# Side-chain replacements in a minibinder against PilZ

The target was the pilus assembly protein PilZ from Pseudomonas. Its binding site lay mainly on β-strands, where aromatic and aliphatic side chains sat among charged ones. The binder was an 85-residue miniprotein.

Target sequence: MEDRRQHPRYQSTSRLEVHDQQSESYLGRIADLSSEGFMLCSMAPQSADTLVECKLVGEDMDEVRFTADCLWSREGAIGQPSWAGYHIIDIDALNMQKLQTILEHLQGEG

Starting binder sequence: MNLDKYVTEEEAEEMAQVFDRVAGEVKSRAGAELVRSMAERIRSRKFKAEPVFFIFDQYAAFLRYVGEEEGAEKMLEAARAFKAR

At the start, helix 2 of the binder lay against target Trp72 and Arg74 and reached Asp49, while helix 3 covered a surface including target Met39, Leu71, Trp83 and His87. Nothing was tested at the bench, and all structures and effects on binding were computed predictions. Each trial made one replacement in the working design, the best binder up to that point, and was ranked against it.

## Tyr65Ile

Replacing Tyr65 with isoleucine in binder helix 3 ranked higher. Both residues rested against target Trp83, so a compact aliphatic group may have suited this surface better than a bulky phenol. Binder Arg45 also gained packing against target Asp49. Ile65 entered the working design.

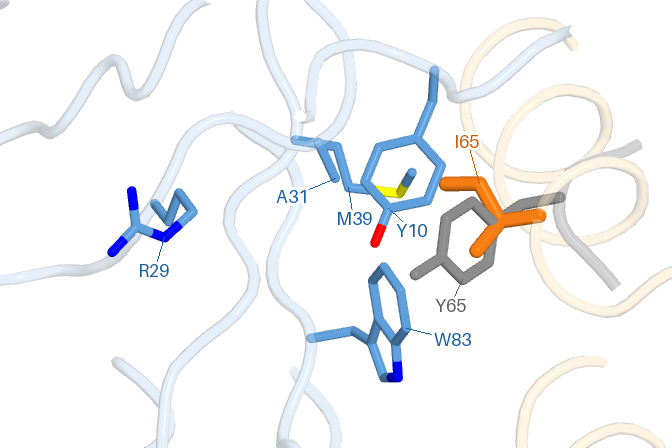
Tyr65Ile beside target Met39 and Trp83, with the old side chain in gray, the new one in orange and target residues in blue. Dashes in these pictures mark polar contacts in a single prediction; only those that persist from model to model count as bonds in the text.

## Arg41Val

The Arg41Val replacement in helix 2 ranked lower. Arginine had formed a salt bridge with target Asp49 and a hydrogen bond to the backbone of target Leu71. Short, uncharged valine kept no lasting contact, which probably explained the decline. Packing of binder Arg45 and Pro51 against the target was also lost.

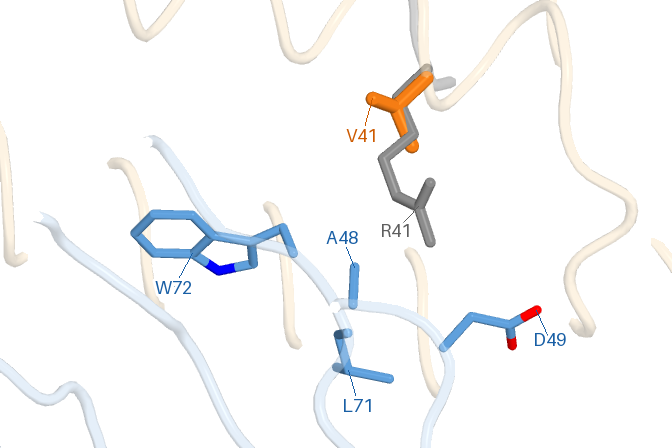
Arg41Val with target Asp49, Leu71 and Trp72.

## Met38Ile

Isoleucine in place of Met38, in helix 2, lowered the ranking. It still touched target Trp72, but binder Arg45 and Pro51 lost their packing against target Asp49 and Leu71, respectively. A β-branched residue, bulky close to the backbone, may have disturbed the seating of the helix.

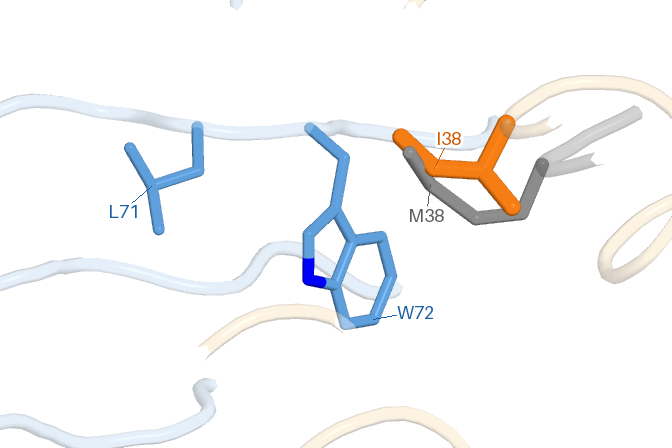
Met38Ile with target Leu71 and Trp72.

## Met38Phe

Phenylalanine at the same position ranked about level, and Met38 stayed. Steady contact with target Trp72 disappeared, as did packing by binder Arg45, while binder Phe54 gained contact with target Leu71. Touching the tryptophan thus seemed less important here than avoiding β-branching.

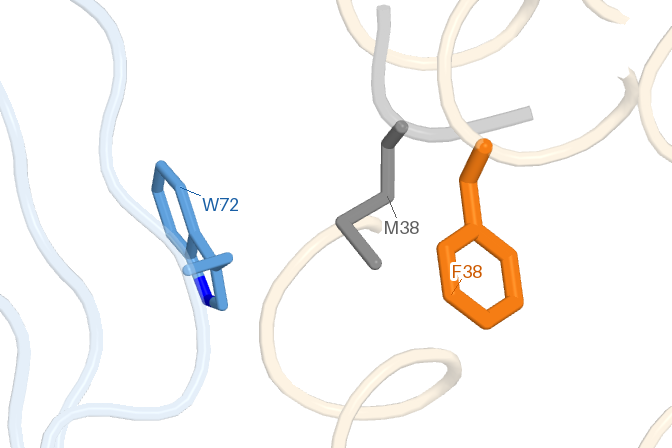
Met38Phe with target Trp72.

## Gln58His

The design ranked far lower with histidine replacing Gln58 in helix 3. Glutamine had hydrogen-bonded to target Trp72 and the backbone of target Phe38 and Tyr86, while lying against Gly85. The variant could not be placed reliably on the target. A rigid imidazole probably could not reproduce the reach and bonding geometry of the amide.

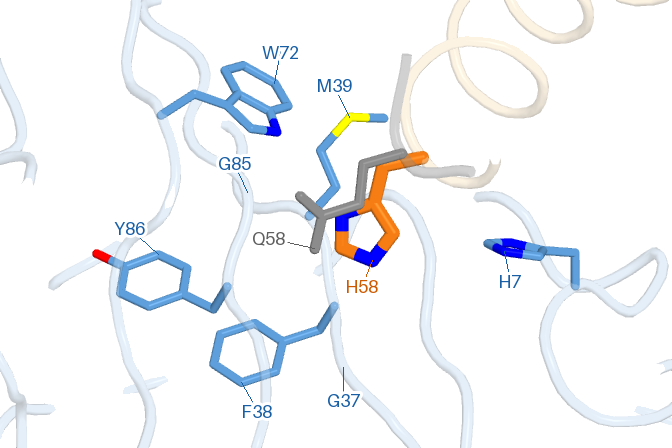
Gln58His with target Phe38, Trp72, Gly85 and Tyr86.

## Ile55Met

Exchanging Ile55 of helix 3 for methionine ranked lower. Isoleucine had leaned on target Leu71, whereas the modelled binding arrangement with methionine was uncertain. Since both residues are hydrophobic, shape or rigidity may have made the difference.

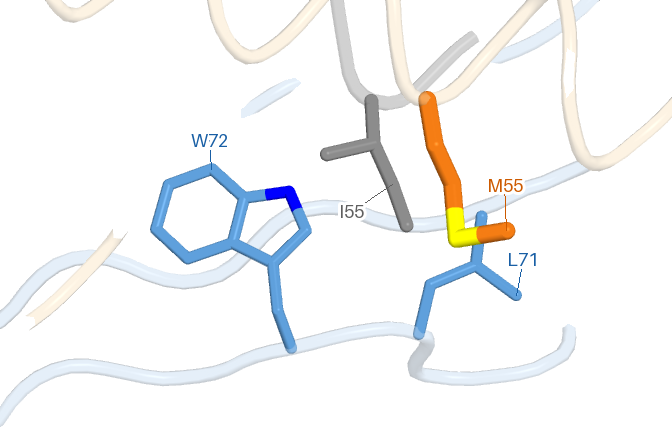
Ile55Met with target Leu71 and Trp72.

## Ser37Phe

With phenylalanine replacing Ser37 in helix 2, the design ranked higher. Serine had only grazed target Arg74, but the ring spread across target Trp72, Ser73 and Arg74, and binder Leu34 gained contact with target Trp83. Covering more of the strand plausibly supplied the benefit. Phe37 was carried forward alongside Ile65.

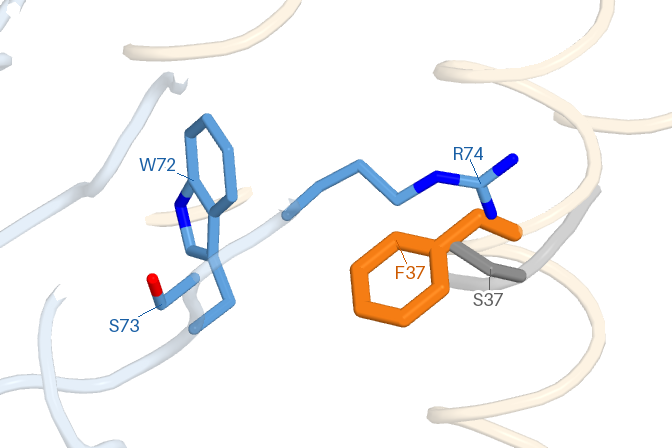
Ser37Phe with target Trp72, Ser73 and Arg74.

## Leu34His

Leu34His, also in helix 2, ranked below the working design. Leucine had touched target Arg74 and Trp83, whereas histidine touched Trp72 and Arg74. Binder Glu33 gained a salt bridge with target Arg74, but this apparently did not offset placing a polar ring in a largely nonpolar niche.

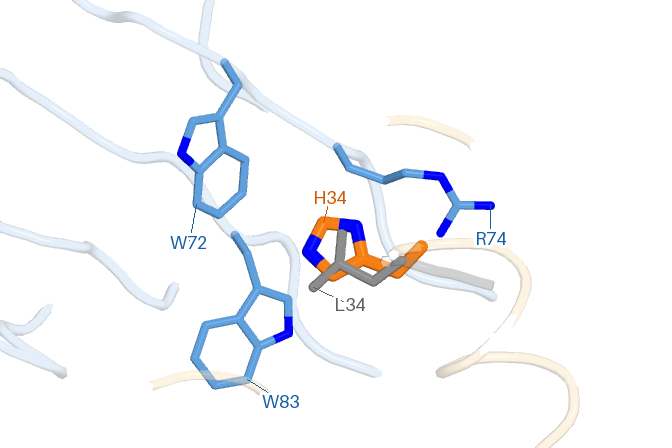
Leu34His with target Trp72, Arg74 and Trp83.

## Phe62Ala

Trimming Phe62 of helix 3 to alanine lowered the ranking. Alanine still met target Met39 and Trp83, although a methyl group presumably buried less of them than the ring had. Binder Leu34 also lost its contacts with target Arg74 and Trp83, while binder Glu33 gained a salt bridge to that arginine.

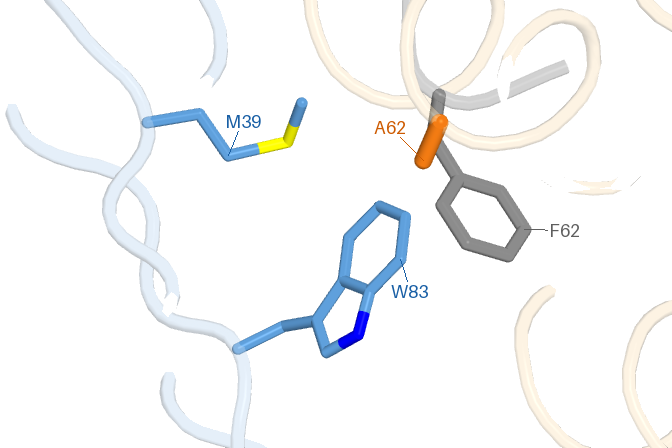
Phe62Ala with target Met39 and Trp83.

## Gln58Ile

The trial of isoleucine in place of Gln58 ranked far lower. No dependable model of the complex emerged. An aliphatic side chain cannot supply glutamine's hydrogen bonds, and it would probably leave polar groups on the target's strands without partners.

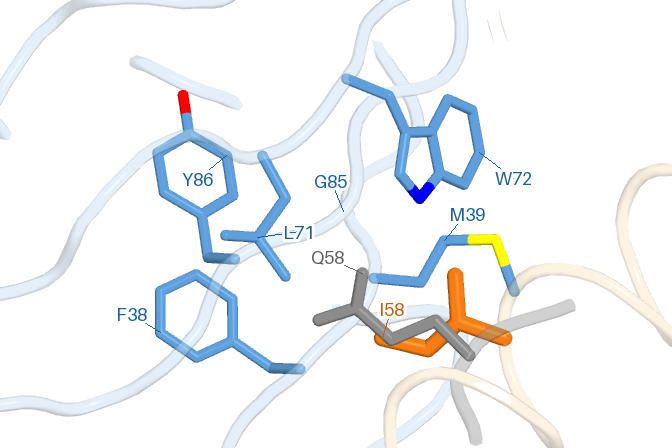
Gln58Ile with target Phe38, Met39, Trp72 and Tyr86.

## Pro51Val

Replacing Pro51, early in helix 3, with valine sent the ranking far lower. Proline had only brushed target Leu71, and valine made fuller contact. Binder Phe54 gained contacts with target Gly37 and Leu71, and binder Arg45 a salt bridge with target Asp69, but binder Leu34 and Ala61 parted from target Trp83 and Asp32, respectively. These mixed changes did not explain so large a fall; proline may have helped shape the start of the helix.

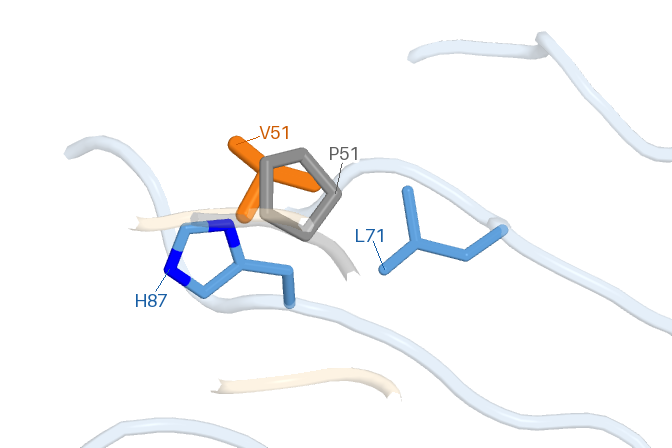
Pro51Val with target Leu71 and His87.

## Arg45Asn

Asparagine in place of Arg45, in a binder loop, left the ranking essentially unchanged. The salt bridge and packing with target Asp49 gave way to a marginal contact, suggesting that this pairing added little. The working design kept Arg45.

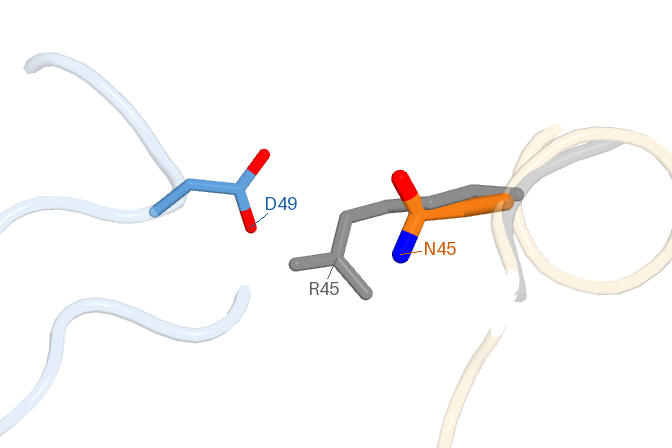
Arg45Asn with target Asp49.

## Ile65Glu

The Ile65Glu replacement ranked far lower. Isoleucine had lain against target Tyr10 and Trp83 in the working design, and with glutamate the binder's placement became uncertain. Stripping water from a carboxylate beside these aromatic residues would probably be costly.

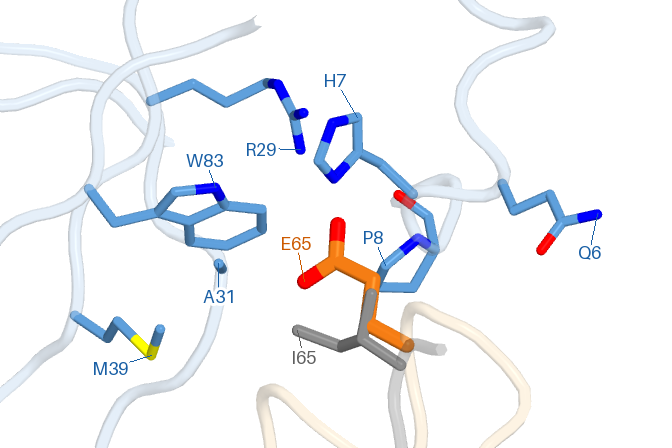
Ile65Glu with target Arg29, Met39 and Trp83.

## Phe54Ile

Isoleucine replacing Phe54 in helix 3 ranked far higher. It retained the contacts with target Glu36 and His87 and added one with Leu71. The smaller, branched side chain may have fitted more snugly among them, although the added contact alone hardly explained the size of the gain. Ile54 joined Phe37 and Ile65 in the working design.

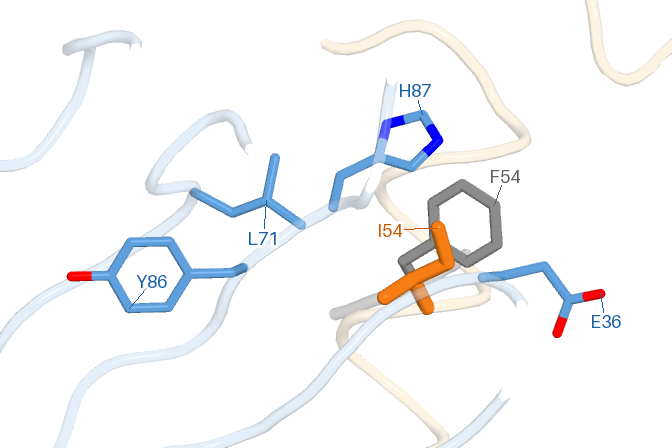
Phe54Ile with target Glu36, Leu71 and His87.

## Gly67Met

Changing the binder's loop residue Gly67 to methionine made no appreciable difference to the ranking. Neither residue engaged the target consistently, so the added side chain presumably had nothing to bury against. Glycine was retained.

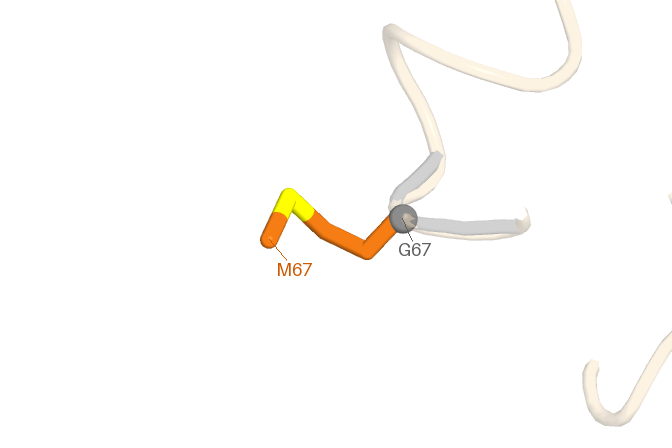
Gly67Met, with the old binder laid onto the new pose and no target residue near enough to be drawn.

## Leu34Met

With methionine replacing Leu34, the variant ranked on a par with the working design. Leucine had contacted target Trp72, Arg74 and Trp83, and methionine kept Arg74 and Trp83. Taken with the histidine result, this suggested that nonpolar character mattered more than exact shape. Leu34 remained.

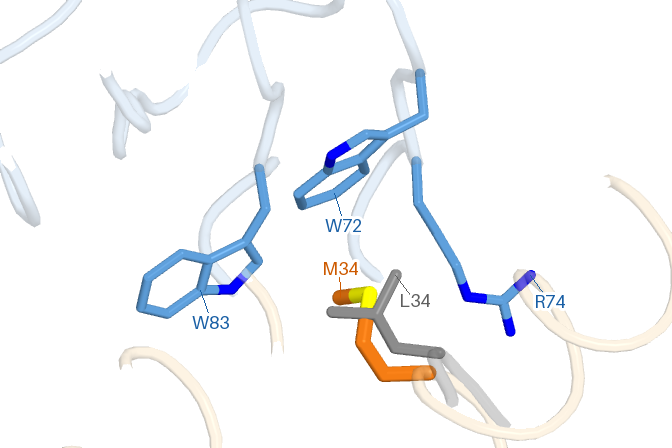
Leu34Met with target Trp72, Arg74 and Trp83.

## Gln58Asp

Substituting aspartate for Gln58 ranked far lower. Aspartate touched and hydrogen-bonded to target Trp72 and formed a salt bridge with target Arg9. However, it lost the backbone bonds to target Phe38 and Tyr86 and the contacts with Met39 and Gly85. Like the histidine and isoleucine results, this pointed to a need for glutamine's length and its ability to both donate and accept hydrogen bonds.

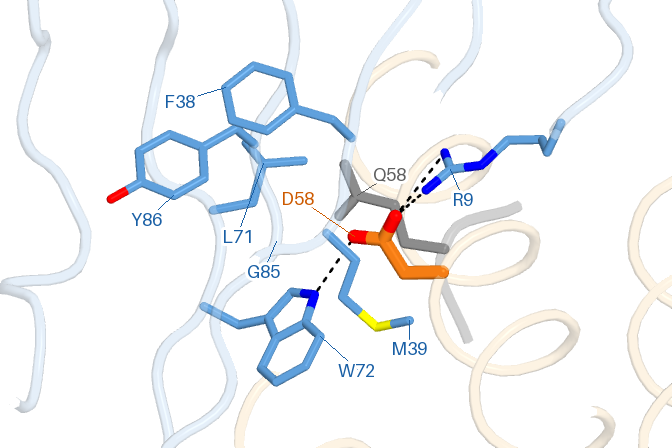
Gln58Asp with target Arg9, Phe38, Trp72 and Tyr86.

## Arg45Leu

The ranking held about steady when leucine replaced Arg45, and the replacement was not kept. Leucine made no persistent target contact, and the salt bridges from binder positions 41 and 45 to target Asp49 disappeared. Binder Phe37 and Ile55 also lost touch with target Ser73 and Trp72, respectively. Charge pairing at this aspartate therefore appeared dispensable, and the value of binder Arg41 may have lain more in its backbone hydrogen bond.

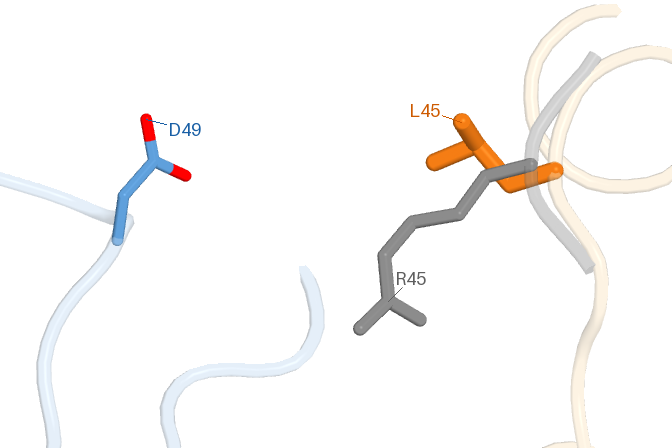
Arg45Leu with target Asp49.

## The design with Ser37Phe, Phe54Ile and Tyr65Ile

The best design overall combined Ser37Phe, Phe54Ile and Tyr65Ile. It ranked far higher than the starting binder, and its interface was predicted with confidence.

Final binder sequence: MNLDKYVTEEEAEEMAQVFDRVAGEVKSRAGAELVRFMAERIRSRKFKAEPVFIIFDQYAAFLRIVGEEEGAEKMLEAARAFKAR

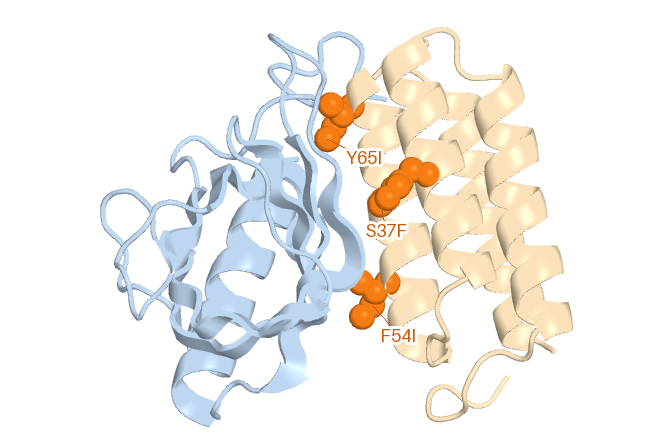
The whole final complex, with the target in pale blue, the binder in pale orange and the side chains of binder Phe37, Ile54 and Ile65 as orange spheres.

Against this face of PilZ, the predictions favored a precise polar anchor surrounded by nonpolar packing. The anchor was binder Gln58, hydrogen-bonded to the target's strand backbone and Trp72. Around it on helix 3, they favored isoleucine at positions 54 and 55 against target Leu71, phenylalanine at 62 over target Met39 and Trp83, isoleucine at 65 beside that tryptophan, and proline at 51. On helix 2, they favored leucine or methionine at 34, phenylalanine at 37 along the target strand, methionine or phenylalanine at 38, and arginine at 41 reaching the target backbone. Binder loop positions 45 and 67 tolerated the replacements tried.

The predictions weighed most heavily against replacing binder Gln58, exchanging Pro51 for valine or placing a negative charge at 65. They also disfavored a polar ring at 34, β-branched residues at 38 and 41, flexible methionine at 55 and loss of the ring at 62.